Antibody substitutions against the antitoxin RelB

The target was the addiction module antitoxin RelB from the Parcubacteria group, possibly a single domain of it. The site combined helical residues, a strand surface with acidic side chains, and the C-terminal tail.

Target sequence: MAQPQTGVEIKYHPLVFRVDIPKLDKAVRERIKISIEKKLAIAPLLYGIPLRNELRPLRKVRIGDYRILFLLEDMEVFIIAIGNRKEIYKLTKKRIQVYTIW

Starting antibody Fv: VH: DVQLQQSGAELVRPGASVKLSCKASGYTDPHVIVHWVKQTPVHGLEWIGAIYLRYGGAAYSQKFKGKATKTADKSSSTAYMELRSLTSEDSAVYYCTINFRDSLLLDYWGQGTLVTVSS VL: DIVMTQSPKSMSMSVGERVTLSCKASENIYDGLSWYQQKPEQSPKLLIYGASSRHTGVPDRFTGSGSATDFTLTLSSVQAEDLADYYCGQDYDSRRTFGAGTKLELK

Numbering ran sequentially along each chain. All structures and outcomes were computed, and none was confirmed by experiment. Each variant was compared with the incumbent, the best design up to that point.

Light-chain D93N left predicted binding unchanged. In CDR-L3, the aspartate had formed a salt bridge with target K94, whereas the neutral asparagine only grazed it. That charge pair seemed dispensable, perhaps because light-chain E27 also paired with K94.

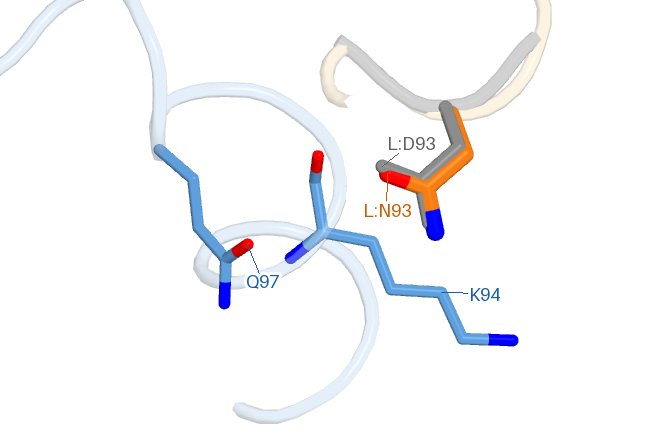
Light-chain D93N near target K94 and Q97, with the old side chain gray, the new one orange and target residues blue. Dashes in these pictures mark polar contacts in a single prediction; the text counts only contacts that most of the models share.

Heavy-chain A58T and S103G with light-chain Y30P ranked worse. Both heavy-chain positions stayed peripheral. In CDR-L1, the tyrosine had rested against target V19 and K23 and hydrogen-bonded to K23, while proline made no lasting contact. That loss plausibly outweighed a new salt bridge from heavy-chain D102 to target K11, though no substitution was isolated.

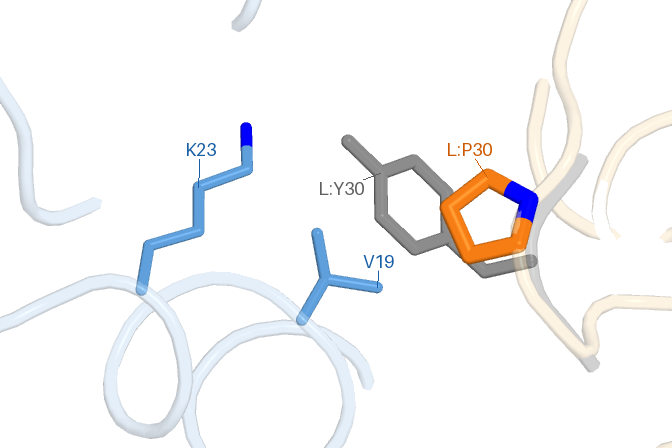
Light-chain Y30P beside target V19 and K23.

Combining heavy-chain L104D with light-chain D91L and S94T reduced predicted binding. Heavy-chain position 104 traded its packing on target H13 and L15 for a salt bridge with R18, while light-chain position 91 gave up its own bridge to R18. The threonine lacked the serine's hydrogen bonds to the target K94 backbone, and the salt bridges to K94 vanished too. Any of these losses could have contributed.

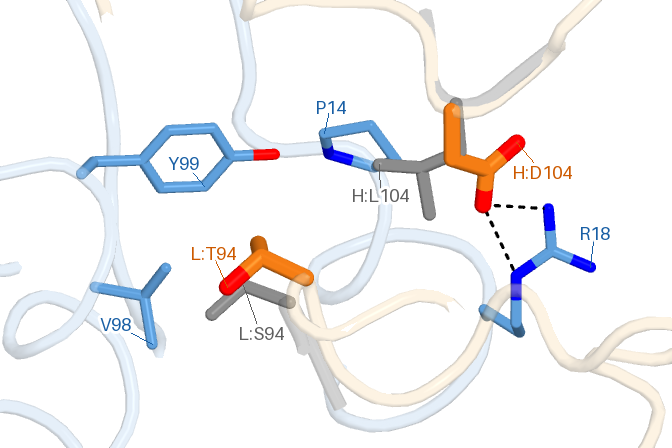
Light-chain S94T and heavy-chain L104D with target P14, R18, V98 and Y99, the old binder laid onto the new pose.

Heavy-chain Y52W and L104I plus light-chain Y30L brought a large predicted loss. The original residues had covered target Y99, H13 to L15, and V19 and K23, respectively. The variant could not be placed reliably, so no contacts explained the result, although reshaping several packing surfaces together may have been too disruptive.

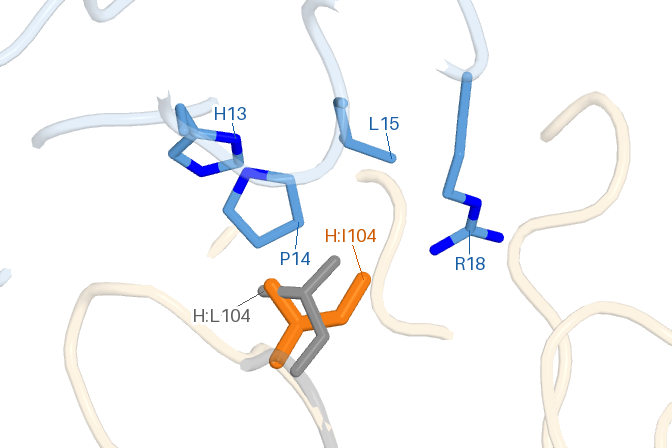
Heavy-chain L104I with target H13, P14, L15 and R18.

With light-chain R95W alone, predicted affinity was far lower. This CDR-L3 arginine had lain against target Q97 and hydrogen-bonded to it. No dependable pose emerged for tryptophan, whose bulky, rigid rings may not have fitted there.

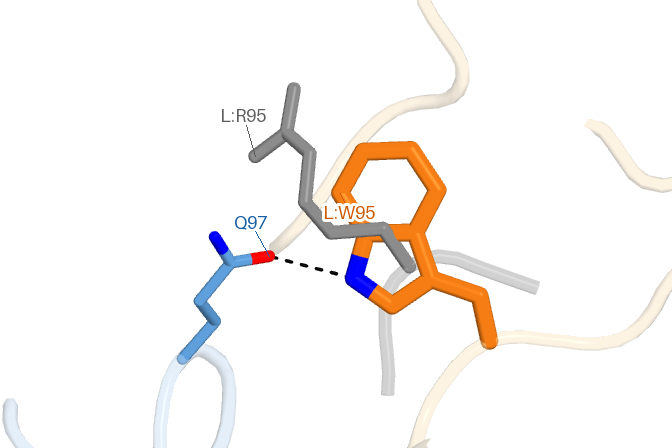
Light-chain R95W and target Q97.

Heavy-chain A58T together with light-chain D31G ranked better. The threonine, in CDR-H2, brushed target Q97 instead of T100. Glycine removed a CDR-L1 salt bridge to target R18, but neighboring light-chain Y30 gained a backbone hydrogen bond to that residue. Light-chain D93 also lost its bridge to target K94. The contacts did not clearly explain the gain, and both substitutions were carried forward.

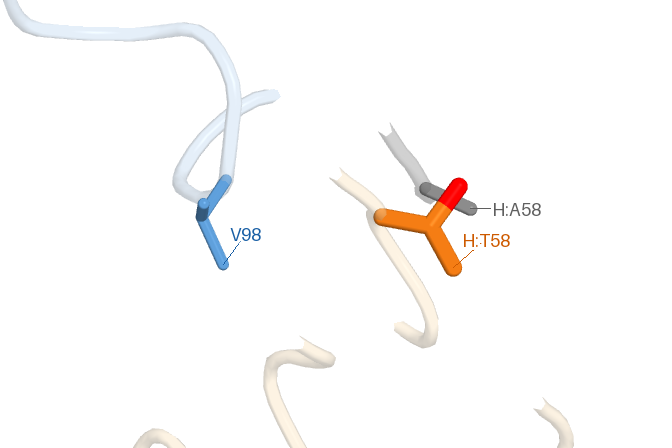
Heavy-chain A58T near target V98.

Light-chain G32I and R95P sharply reduced predicted binding. Isoleucine packed against target L15 and R18, where glycine had hardly reached R18, but proline abandoned target Q97. The pose shifted, breaking the salt bridges from light-chain E27 and D91, although D93 regained its own. Proline may have distorted CDR-L3, but the pairing left the cause open.

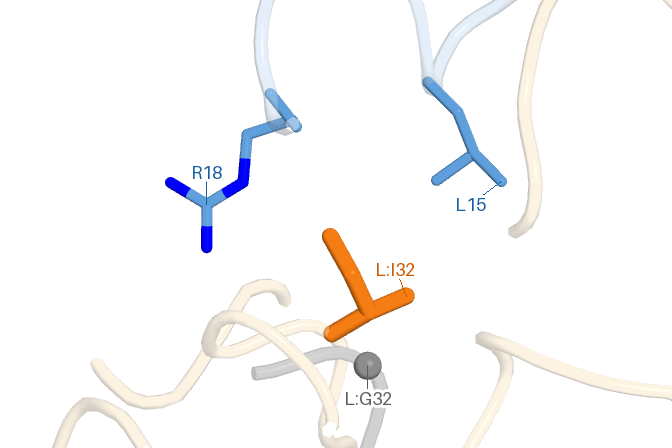
Light-chain G32I beside target L15 and R18.

Light-chain Y30F ranked about level with the incumbent. Phenylalanine kept the packing on target V19 and the backbone hydrogen bond to R18 while losing touch with K23. The hydroxyl therefore appeared to add little.

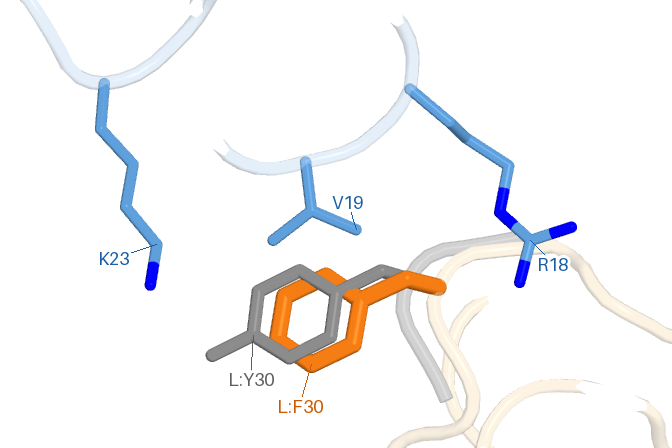
Light-chain Y30F with target R18, V19 and K23.

Heavy-chain Y55R gave a predicted gain and entered the incumbent. The CDR-H2 tyrosine had hydrogen-bonded to target E73 and packed against E73 and I101. Arginine preserved that packing and made a salt bridge with E73, suggesting that a long, positive side chain suited this acidic spot. Light-chain D93 also recovered its bridge to target K94.

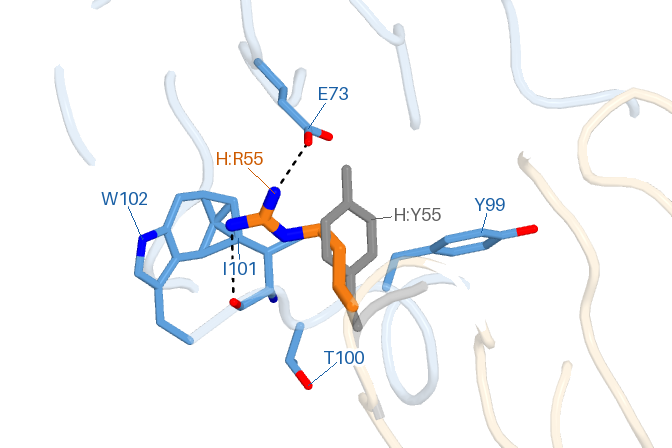
Heavy-chain Y55R with target E73, Y99, T100, I101 and W102.

Predicted binding held steady with heavy-chain R54Y and light-chain S94D. Tyrosine replaced salt bridges to target E73 and D74 with packing on E73 and a hydrogen bond to D74, while heavy-chain R101 picked up a bridge to E73. The aspartate retained the backbone-to-backbone hydrogen bond with target K94 and added one to the Q97 backbone. These exchanges may have roughly balanced.

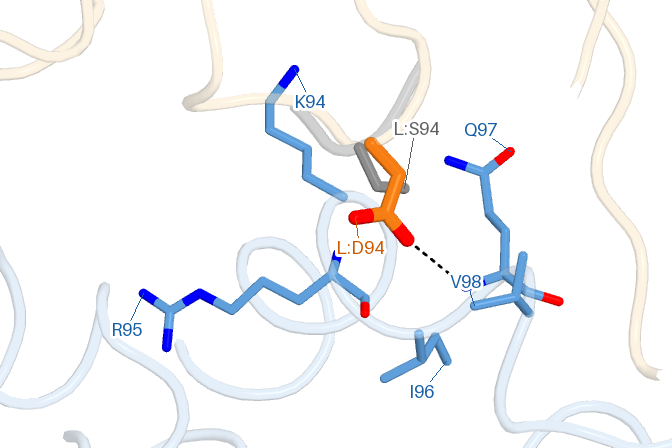
Light-chain S94D along target K94, R95, I96, Q97 and V98.

Heavy-chain A59K with light-chain D93N ranked far worse. Alanine had sat against target Q97, and lysine hydrogen-bonded to its backbone, while the asparagine left target K94 for V98. The pose shifted, with heavy-chain Y52 sliding from target V98 and Y99 to I101 and W102. Since D93N alone had been neutral in the starting design, the longer lysine was the likelier cause.

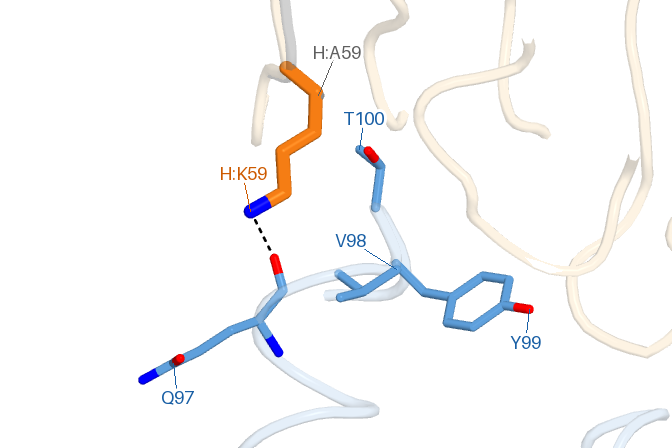
Heavy-chain A59K with target Q97, V98, Y99 and T100, the old binder laid onto the new pose.

The light-chain combination E27D, G32L and D91N was expected to hurt. Leucine gained packing on target R18, but asparagine lost the salt bridge to it, and the shorter aspartate at position 27 no longer reached target K94. Light-chain Y92 and D93 also let go of K94, so the loss may have reflected broad disengagement from that lysine.

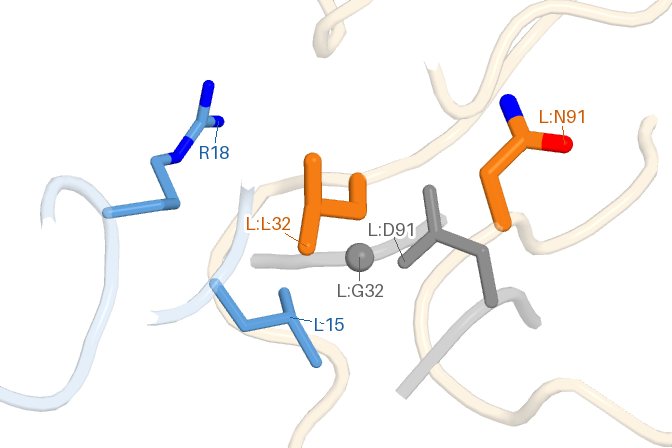
Light-chain G32L and D91N near target L15 and R18.

Predicted affinity fell steeply with light-chain G32R, Y92E and S94Y. The antibody adopted a different pose, with the arginine near the like charges of target R52 and K60, the glutamate paired with K60 and R62, and the tyrosine against K39 and Y47. Removing light-chain Y92 from target L15, V19 and K94 while placing a positive charge near R18 may have disfavored the original site.

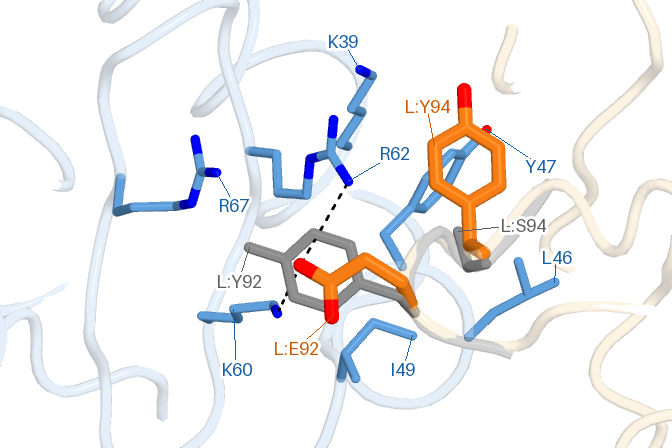
Light-chain Y92E and S94Y with target K39, L46, Y47, I49, K60, R62 and R67, the old binder laid onto the new pose.

Heavy-chain R54H and R101L produced a predicted loss. Histidine hydrogen-bonded to target E73 in place of the salt bridges to E73 and D74. In CDR-H3, leucine still packed against target F78 and Y99 but could not pair with E76. Removing both positive charges probably left the acidic surface poorly matched.

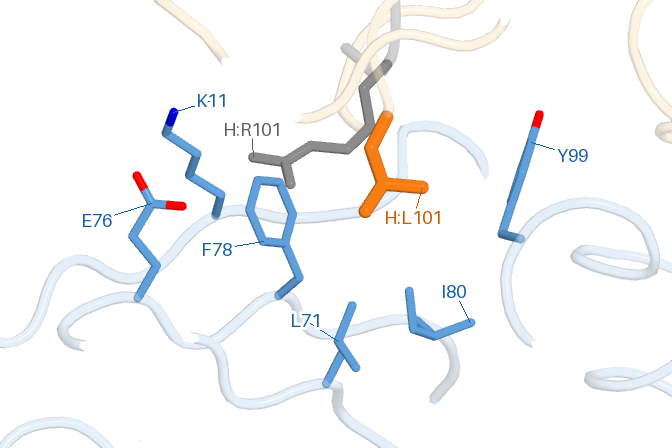
Heavy-chain R101L with target K11, L71, E76, F78, I80 and Y99.

Heavy-chain H31A and R54Q made no appreciable difference to predicted binding. The CDR-H1 histidine had only skimmed target E76, and alanine made no regular contact. Glutamine hydrogen-bonded to target E73, which also drew in heavy-chain Y52 and R101. As with R54Y, the charge at position 54 seemed replaceable while R101 remained to compensate.

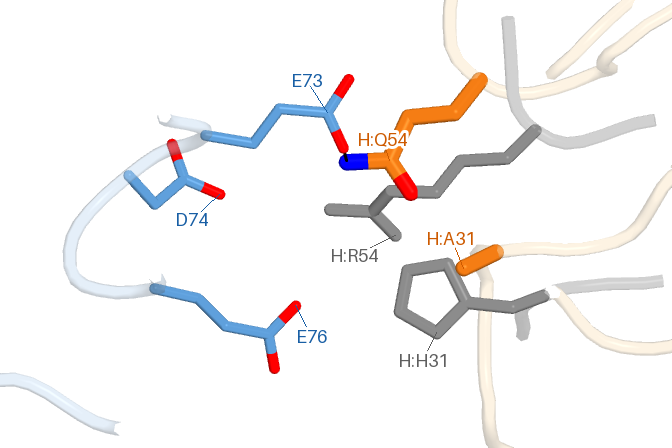
Heavy-chain R54Q and H31A near target E73, D74 and E76.

Light-chain G31D, G32I and R95H improved predicted binding and were kept. The restored aspartate formed a salt bridge with target R18 as light-chain D91 lost its own. Isoleucine packed against target L15, R18 and V19, a largely nonpolar surface that glycine had left mostly uncovered. Histidine maintained the packing on target Q97 and added a hydrogen bond. Credit could not be divided, but the result pointed to proline as the problem in the earlier G32I variant.

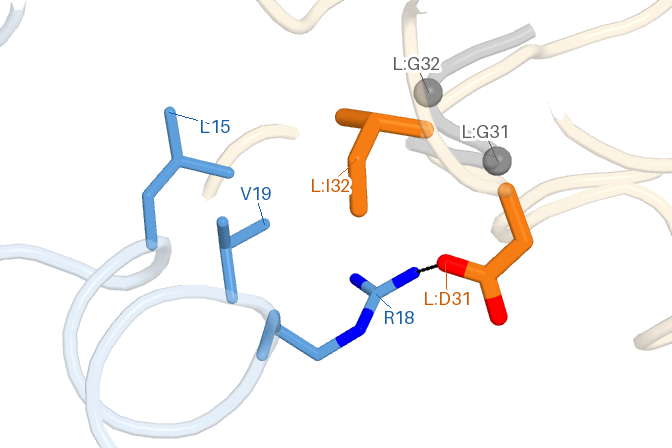
Light-chain G32I and G31D with target L15, R18 and V19.

That variant was the overall best and ranked far better than the start, with a confidently predicted interface. It carried heavy-chain Y55R and A58T and light-chain G32I and R95H, with light-chain D31 back in place.

Final design: VH: DVQLQQSGAELVRPGASVKLSCKASGYTDPHVIVHWVKQTPVHGLEWIGAIYLRRGGTAYSQKFKGKATKTADKSSSTAYMELRSLTSEDSAVYYCTINFRDSLLLDYWGQGTLVTVSS VL: DIVMTQSPKSMSMSVGERVTLSCKASENIYDILSWYQQKPEQSPKLLIYGASSRHTGVPDRFTGSGSATDFTLTLSSVQAEDLADYYCGQDYDSHRTFGAGTKLELK

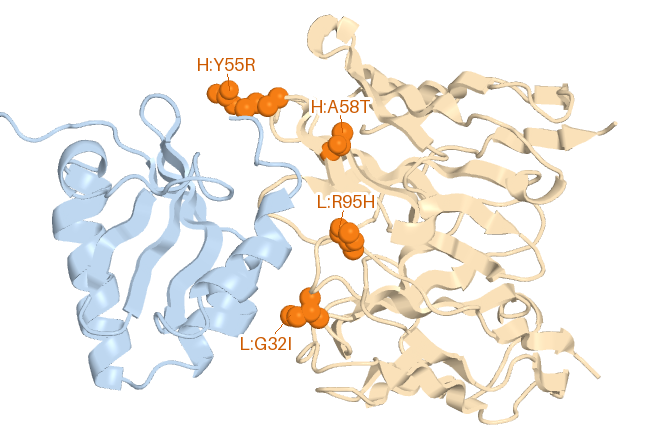
The whole final complex, with the target pale blue, the binder pale orange and side chains that differ from the start as orange spheres.

The predictions favored positive, long side chains at heavy-chain 55 and 101, facing target E73 and E76 and packing against nearby nonpolar residues. Heavy-chain 54 tolerated tyrosine or glutamine in the combinations tried. They also favored hydrophobic cover for target P14, L15 and V19, supplied by heavy-chain L104, light-chain I32 and Y92, and an aromatic ring at light-chain 30. Target R18 kept an acidic partner at light-chain 31 or 91 in every incumbent.

Toward the target's tail, the better-ranked designs kept light-chain E27 paired with K94, a small polar residue at light-chain 94 bonded to the K94 backbone, histidine or arginine at light-chain 95 against Q97, and heavy-chain Y52 on V98 and Y99. The clearest substitution to avoid was tryptophan at light-chain 95. On evidence from combined substitutions, the predictions also disfavored proline at light-chain 30 or 95, lysine at heavy-chain 59, new charges at light-chain 32 and 92 or heavy-chain 104, and removing heavy-chain R54 and R101 together.